The starting design is a nanobody modelled against a UPF0033 domain-containing protein from Betaproteobacteria, with its CDR3 running along a strand near the target's N terminus and its CDR2 resting on the neighboring sheet and loops. The structures and the changes in binding described here all come from computational prediction, and none has been measured experimentally. Residues are numbered sequentially along each chain, without an antibody numbering scheme.

Target: MSEPHSDETLDVIGLNCPMPILRAKKALAAMEAGKILKVLATDKNAPDDFAAFCRQTGHQLLQVHNGEDGVMQMWVKHR

Starting nanobody: QVQLVESGGGLVQPGGSLRLSCVASGFTSNIVLDNWFRQAPGKEREFVAGVYKKLGAAYYADSVKGRFTVSRDDAKNTVYLQMNSLKPEDTGVYYCKRERLFGGGPLWGQGTQVTVSS

Folding the sequences together gives this model.
Amino acid sequence: MSEPHSDETLDVIGLNCPMPILRAKKALAAMEAGKILKVLATDKNAPDDFAAFCRQTGHQLLQVHNGEDGVMQMWVKHR
Amino acid sequence: QVQLVESGGGLVQPGGSLRLSCVASGFTSNIVLDNWFRQAPGKEREFVAGVYKKLGAAYYADSVKGRFTVSRDDAKNTVYLQMNSLKPEDTGVYYCKRERLFGGGPLWGQGTQVTVSS
């Protein structure tokens, strides 16, 4: 299993809605188009929230990995 | 300039053990995730093990669960991979990957060879 490329990593472990999305939005705003943000999260709503966020903004949710330890890894490509 | 240096690879018989180390030269603050990956000849690089700094929690690929242990020593700025009960299928180049909090992407080492053969 190969892991997607990432250009930056955002750690929002322990944060709950709406903080993961707010932090991701701020991080993506500081990144160039086409760059990929890897997000580490524990909020169980995060995958659905990020999917909706990407649909609304035009960013692309490339992959979601749900860990058995409750940590999710998500890769978001800036539009 | 920060460089990651892996060590501890070598030739070992099936059932044997090796301990890999990954140490960073220079500045490495804001690490949030440490990983080990491996690549066998002609195959894609695959995930082996990882450990989150915030939680101290480790996670593993199914193929190595129960045999490998990843750990961190923050005082020495070092990540370890203890590999027990090694199999020929574990043969490959092992890479250390350290991810920084919004620090310009992950750092990769040059790799250390692990060969498991009788």

In CDR3, Phe102 makes a backbone hydrogen bond with the target's Thr9 and lays its ring against Glu8, Ala27, Ala30, Met31 and Leu37. The binder's Glu99 forms a salt bridge with the target's Lys38. In CDR2, Tyr52 covers the target's Ile13, Leu40 and Val71, and both it and Tyr59 hydrogen-bond to the target's Gln73. Each trial mutates the running best, which at first is this design.

The first trial makes E99D in CDR3, and the modelled interaction gets weaker. Glu99 hydrogen-bonds to the target's Thr9 and lies along Lys38 while pairing with its charge. Asp99 keeps the salt bridge, and stays near the like-charged Glu3 of the target, but loses the hydrogen bond and the packing. Aspartate is one methylene shorter, so reach seems to matter here as well as charge.

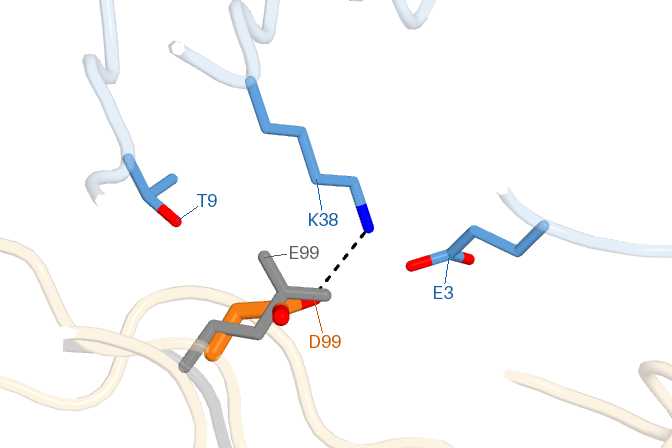
E99D beside the target's Glu3, Thr9 and Lys38, with the old side chain gray, the new one orange and target residues blue. Here and below, any dashes link polar atoms that lie close in one sampled model; the text counts only contacts that most of the models share.

P106Y, also in CDR3, is computed to be favorable. Proline only grazes the target's Ser6, whereas tyrosine lies along Ser6, Asp7 and Glu8 and hydrogen-bonds to Ser6, Thr9 and the Glu8 backbone. A broad ring with a polar tip probably suits this stretch, which offers both surface to cover and hydrogen-bonding partners. The mutant becomes the running best.

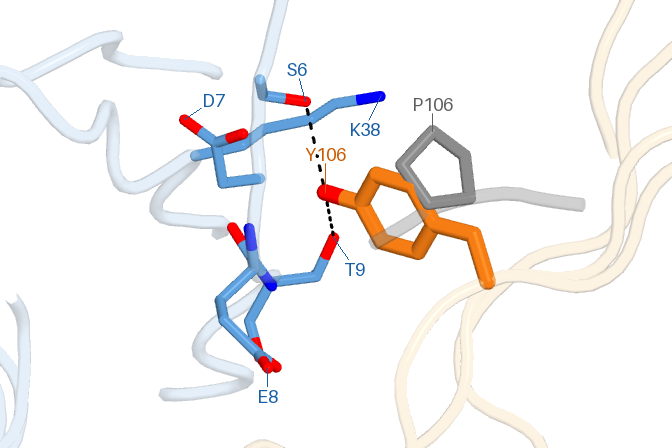
P106Y with the target's Ser6, Asp7, Glu8, Thr9 and Lys38.

With L101N in CDR3, the modelled interaction gets stronger. Leucine makes only glancing contact with the target's Glu8, Thr9 and Asp11, while asparagine hydrogen-bonds to the Asp11 backbone. The likely benefit is that a short polar side chain can satisfy an exposed backbone group, which leucine cannot do. Asn101 joins Tyr106 in the running best.

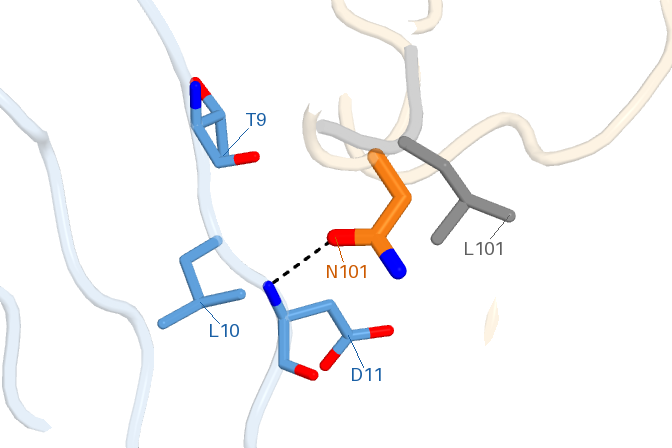
L101N with the target's Thr9, Leu10 and Asp11.

Y52F in CDR2 weakens the modelled interaction. The ring still sits on the target's Leu40 and Val71, but without its hydroxyl it merely touches Gln73 instead of hydrogen-bonding to it. The binder's Tyr106 also loses some of its contacts. Tyrosine apparently fits because this hydrophobic patch has a polar edge.

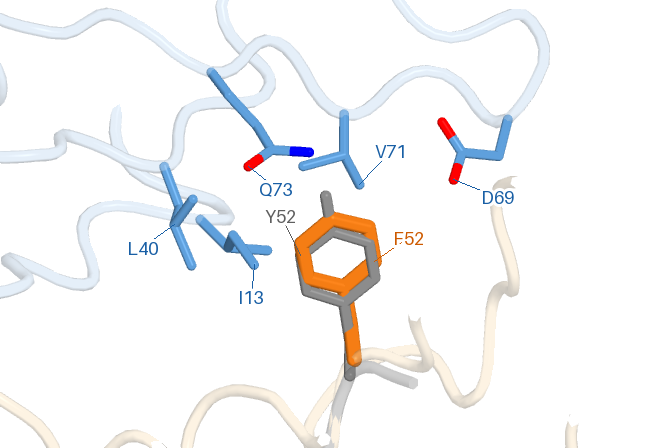
Y52F with the target's Ile13, Leu40, Asp69, Val71 and Gln73.

G103P in CDR3 leaves the modelled interaction about the same. Proline has no backbone NH to donate, and the hydrogen bond from Gly103 to the target's Glu8 disappears. The binder's Gly105 picks up a backbone hydrogen bond to Glu8, which may compensate, although Phe102 and Tyr106 shed some contacts. The running best keeps its glycine.

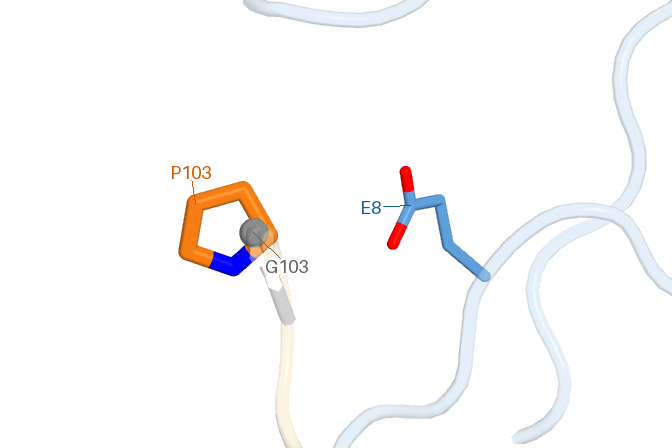
G103P next to the target's Glu8.

The next trial combines A57P in CDR2 with F102R and Y106N in CDR3, and is computed to be highly unfavorable. Pro57 retains little of alanine's contact with the target's Asp69. Arg102 keeps the backbone bond to the target's Thr9 but gives up the ring's packing, and Asn106 holds only Thr9, leaving Ser6 through Glu8 uncovered. Losing both aromatic side chains is a plausible cause, though the three mutations cannot be judged separately.

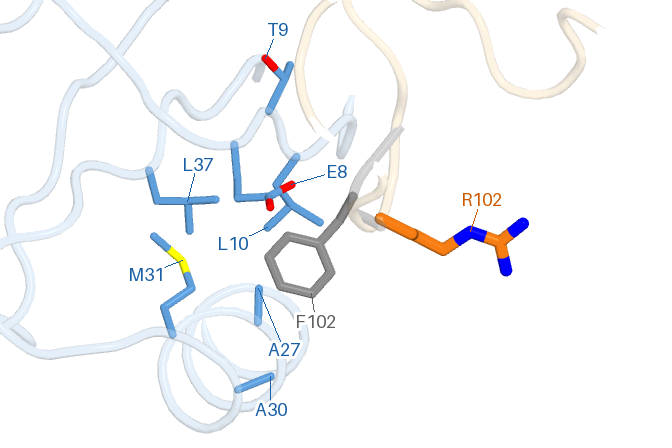
F102R with the target's Glu8, Thr9, Leu10, Ala27, Ala30, Met31 and Leu37.

Under N30D in CDR1 together with F102R and G104A in CDR3, the modelled interaction gets weaker. Binder positions 30 and 104 have no lasting contact with the target before or after. Arg102 keeps its backbone bond and reaches the target's Leu10 and Ala27, but misses Glu8, Ala30, Met31 and Leu37. A flexible, charged side chain is probably a poor substitute for a ring on this largely nonpolar surface, although the other mutations could affect loop shape.

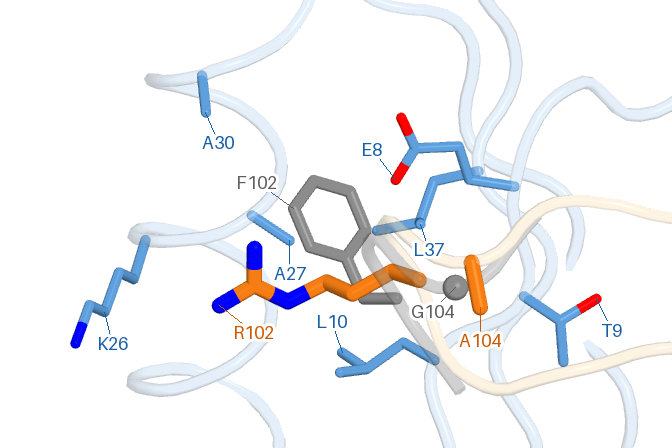
F102R and G104A with the target's Glu8, Thr9, Leu10, Lys26, Ala27, Ala30 and Leu37.

K53R and L55G in CDR2, combined with Y106N, make the modelled interaction much weaker. Binder residue 53 stays clear of the target as either lysine or arginine. Gly55 has no side chain to replace leucine against the target's Ile13, and Asn106 again keeps only a hydrogen bond to Thr9. Either loss of packing could contribute, and glycine may also loosen CDR2.

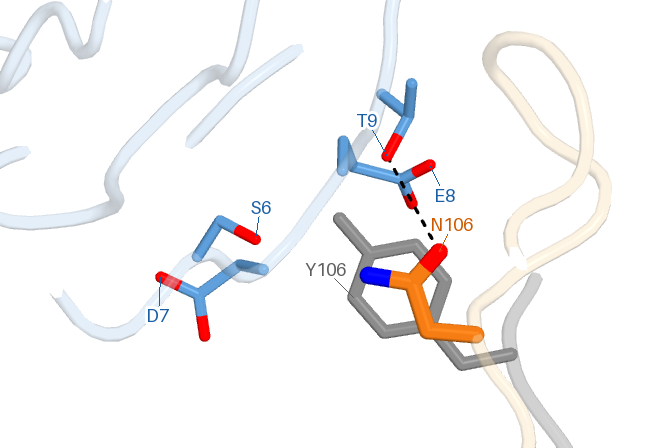
Y106N with the target's Ser6, Asp7, Glu8 and Thr9.

F102L on its own is computed to be unfavorable. Leucine preserves the backbone bond to the target's Thr9 and the contacts with Glu8 and Ala27, but no longer reaches Ala30, Met31 or Leu37. With this position isolated, hydrophobic character alone looks insufficient: the site seems to need the breadth of the phenyl ring.

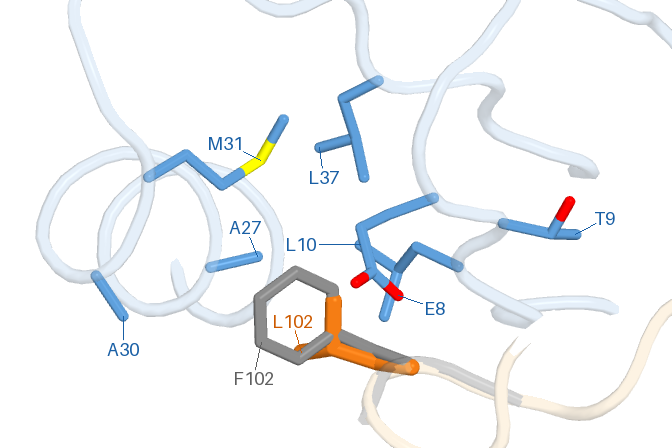
F102L with the target's Glu8, Thr9, Leu10, Ala27, Ala30, Met31 and Leu37.

After N101D, the modelled interaction is essentially unchanged. Aspartate has nearly the same shape as asparagine, keeps the hydrogen bond to the backbone of the target's Asp11, and also rests against that residue. The added negative charge carries no evident net cost, suggesting that a short hydrogen-bonding side chain is what counts. Asn101 stays in the running best.

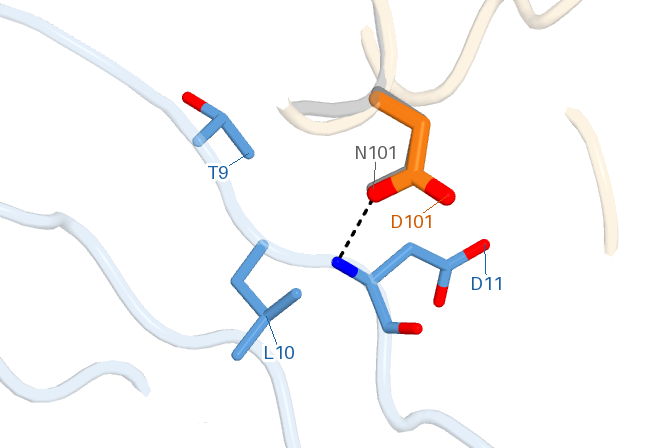
N101D with the target's Thr9, Leu10 and Asp11.

I31F in CDR1, made alongside L55G and Y106N, sharply weakens the modelled interaction. Like the isoleucine before it, Phe31 finds no stable contact with the target. Gly55 leaves the target's Ile13, and Asn106 is reduced to a hydrogen bond with the Ser6 backbone. Every design carrying Y106N has fared far worse, which points to the value of a ring there, but that mutation never appears alone.

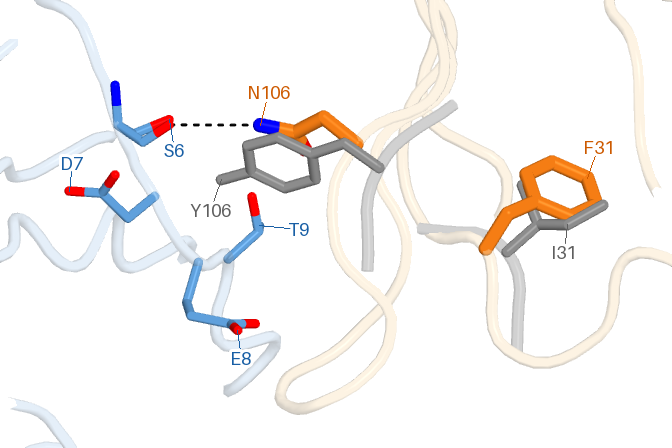
Y106N and I31F with the target's Ser6, Asp7, Glu8 and Thr9.

The single mutation L33D in CDR1 is computed to be strongly unfavorable. Both leucine and aspartate only skim the target's Lys38, so the direct contacts do not explain the drop. Elsewhere, the binder's Glu99 loses its salt bridge to Lys38, and Tyr59 loses its hydrogen bond to the target's Gln73. Leu33 may support the surrounding loops in a way that a small charged residue cannot.

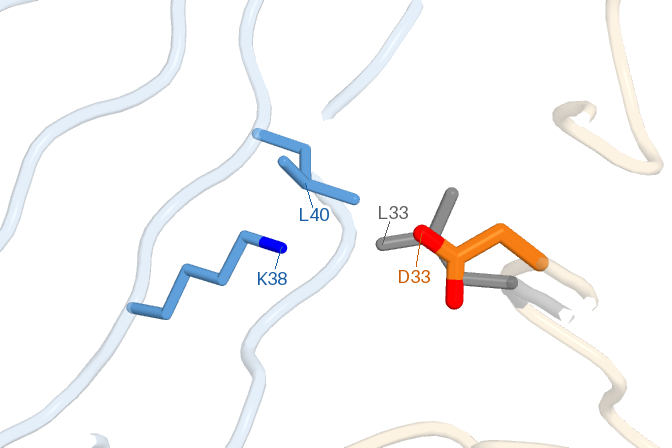
L33D near the target's Lys38 and Leu40.

When N35Q in CDR1 is combined with G103P and Y106H in CDR3, the modelled interaction gets stronger. Asn35 has no consistent partner, but the longer Gln35 hydrogen-bonds to the target's Glu3. Pro103 again gives up the backbone bond to the target's Glu8. His106 keeps much of tyrosine's role, lying along Ser6, Asp7 and Glu8 and hydrogen-bonding to Thr9 and the Ser6 backbone. The binder's Phe37 and Glu99 gain packing, while Phe102 loses touch with the target's Leu37. G103P was neutral alone, which hints that the gain involves the other mutations, but neither is isolated. All three pass into the running best.

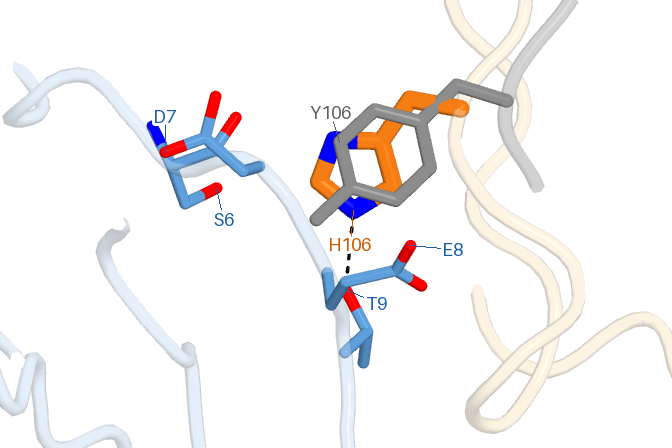
Y106H with the target's Ser6, Asp7, Glu8 and Thr9.

Y52S in CDR2 with N101M and F102N in CDR3 is computed to be very unfavorable. The mutant has no reliably predicted placement on the target, so its contacts cannot be read. The mutations remove the ring over the target's Leu40 and Val71, the polar group that bonds to the Asp11 backbone, and the ring against Ala27, Ala30 and Met31. Removing these anchors together probably leaves too little to hold the arrangement.

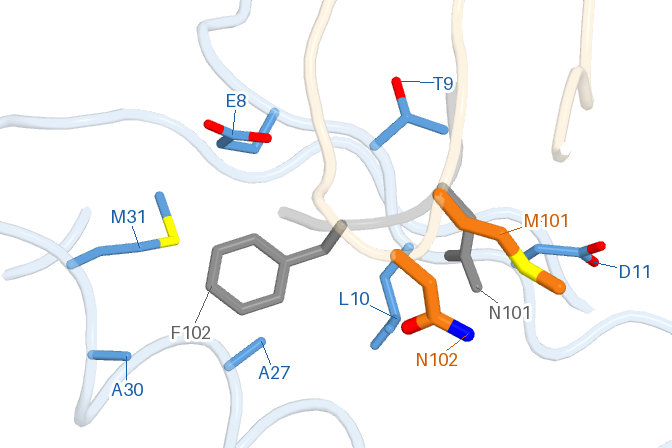
F102N and N101M laid onto the earlier design's pose, with the target's Glu8 through Asp11, Ala27, Ala30 and Met31.

N101R makes the modelled interaction weaker. Arginine might seem a natural partner for the target's Asp11, yet it forms no salt bridge, loses asparagine's backbone hydrogen bond and only brushes Thr9. The binder's Glu99, Phe102 and His106 also lose some packing. As with leucine and aspartate, the result fits a position where reaching the target's backbone matters more than charge.

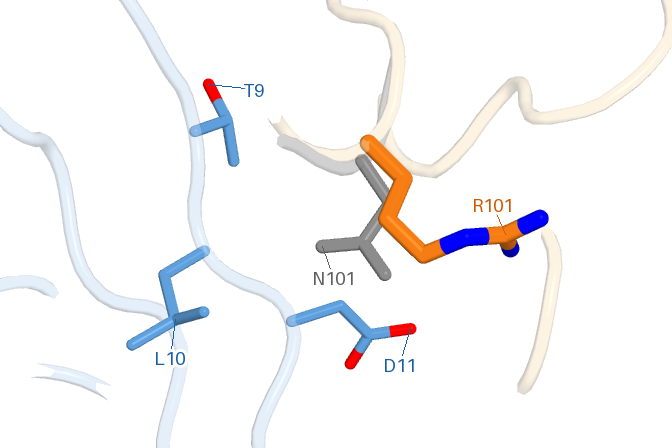
N101R with the target's Thr9, Leu10 and Asp11.

With K54V and L55F in CDR2 and R100Y in CDR3, the modelled interaction becomes far weaker, and the nanobody's position is uncertain. In the running best, Lys54 forms a salt bridge with the target's Asp11, Leu55 touches Ile13, and Arg100 makes slight contact with Thr9. Valine cannot supply that salt bridge, and the new rings may be hard to accommodate, but the cause remains unresolved.

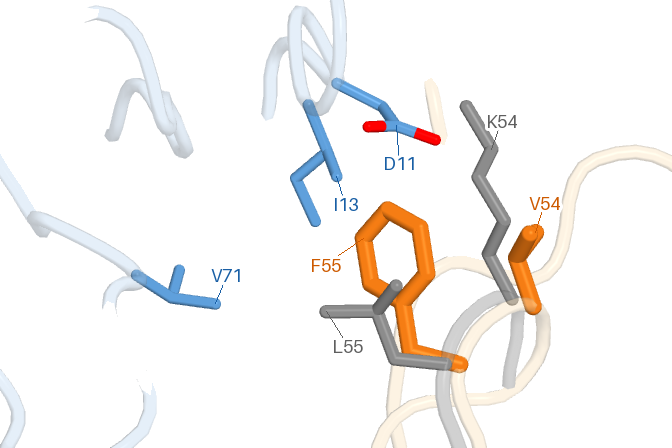
L55F and K54V laid onto the earlier design's pose, with the target's Asp11, Ile13 and Val71.

A trial of Y59L in CDR2 with E99P and H106S in CDR3 also greatly weakens the modelled interaction, leaving no dependable model of the complex. Leucine cannot make Tyr59's hydrogen bond to the target's Gln73, proline cannot replace Glu99's bonds to Thr9 and Lys38, and serine is too small to cover Ser6 through Glu8 as histidine does. Any of these losses could contribute.

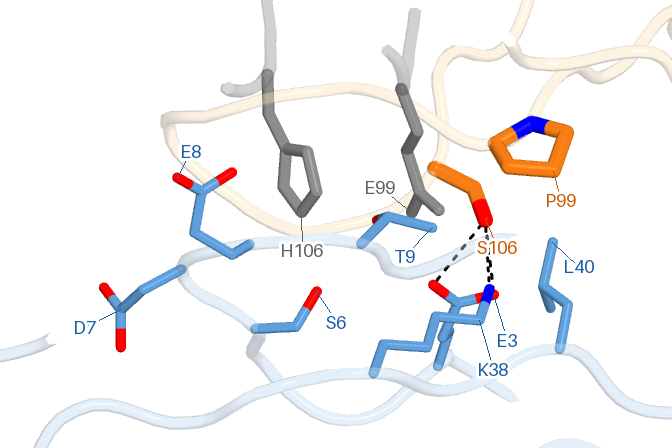
E99P and H106S with the target's Glu3, Ser6 through Thr9, Lys38 and Leu40.

L55V in CDR2 makes little difference to the modelled interaction. Leucine rests on the target's Ile13, while the shorter valine only lightly touches Ile13 and Val71. Close packing here therefore seems dispensable, which argues against lost Ile13 contact as the sole cause of the large drops in the L55G designs. The running best keeps Leu55.

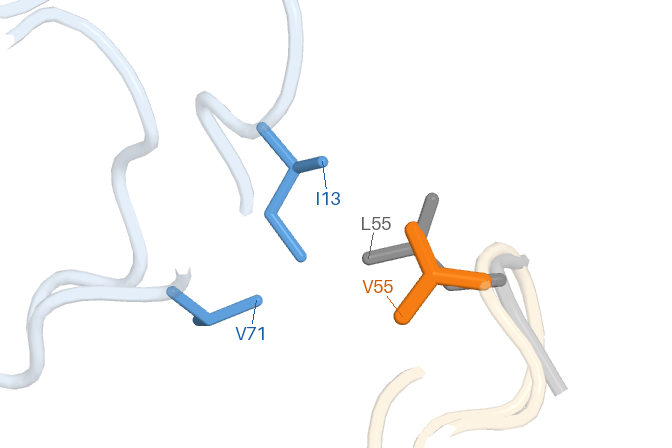
L55V with the target's Ile13 and Val71.

The best design overall comes from the trial combining N35Q, G103P and Y106H, and differs from the start by N35Q, L101N, G103P and P106H. Its modelled interaction is far stronger than the starting design's, and its interface is predicted with confidence.

Final nanobody: QVQLVESGGGLVQPGGSLRLSCVASGFTSNIVLDQWFRQAPGKEREFVAGVYKKLGAAYYADSVKGRFTVSRDDAKNTVYLQMNSLKPEDTGVYYCKRERNFPGGHLWGQGTQVTVSS

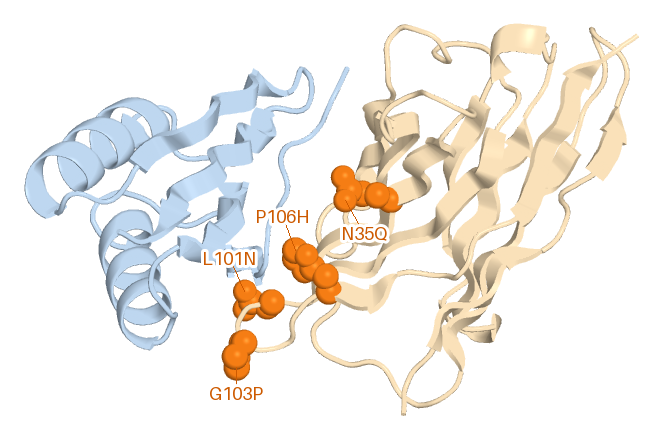
The whole final complex, with the target pale blue, the binder pale orange and the side chains that differ from the start as orange spheres.

For this target, the predictions favor a CDR3 that follows the stretch from Ser6 to Asp11 with both rings and hydrogen bonds. On the binder, that means phenylalanine at 102 to reach the target's Ala27, Ala30 and Met31, a polar ring such as histidine or tyrosine at 106, asparagine or aspartate at 101 for the Asp11 backbone, and glutamate at 99 to span Thr9 and Lys38. In CDR2 they favor tyrosine at 52, with its ring on the target's Leu40 and Val71 and its hydroxyl on Gln73. The binder's Gln35, Lys54 and Tyr59 add polar links to the target's Glu3, Asp11 and Gln73, respectively, though their individual worth is untested. Binder position 55 tolerates valine, and 103 tolerates proline.

The predictions argue against shortening Glu99, removing Tyr52's hydroxyl, placing leucine or arginine at 101, shrinking Phe102, or replacing Leu33 with aspartate despite its slight direct contact. Less certainly, because they appear only in combinations, they also discourage arginine at 102 and small polar side chains at 106.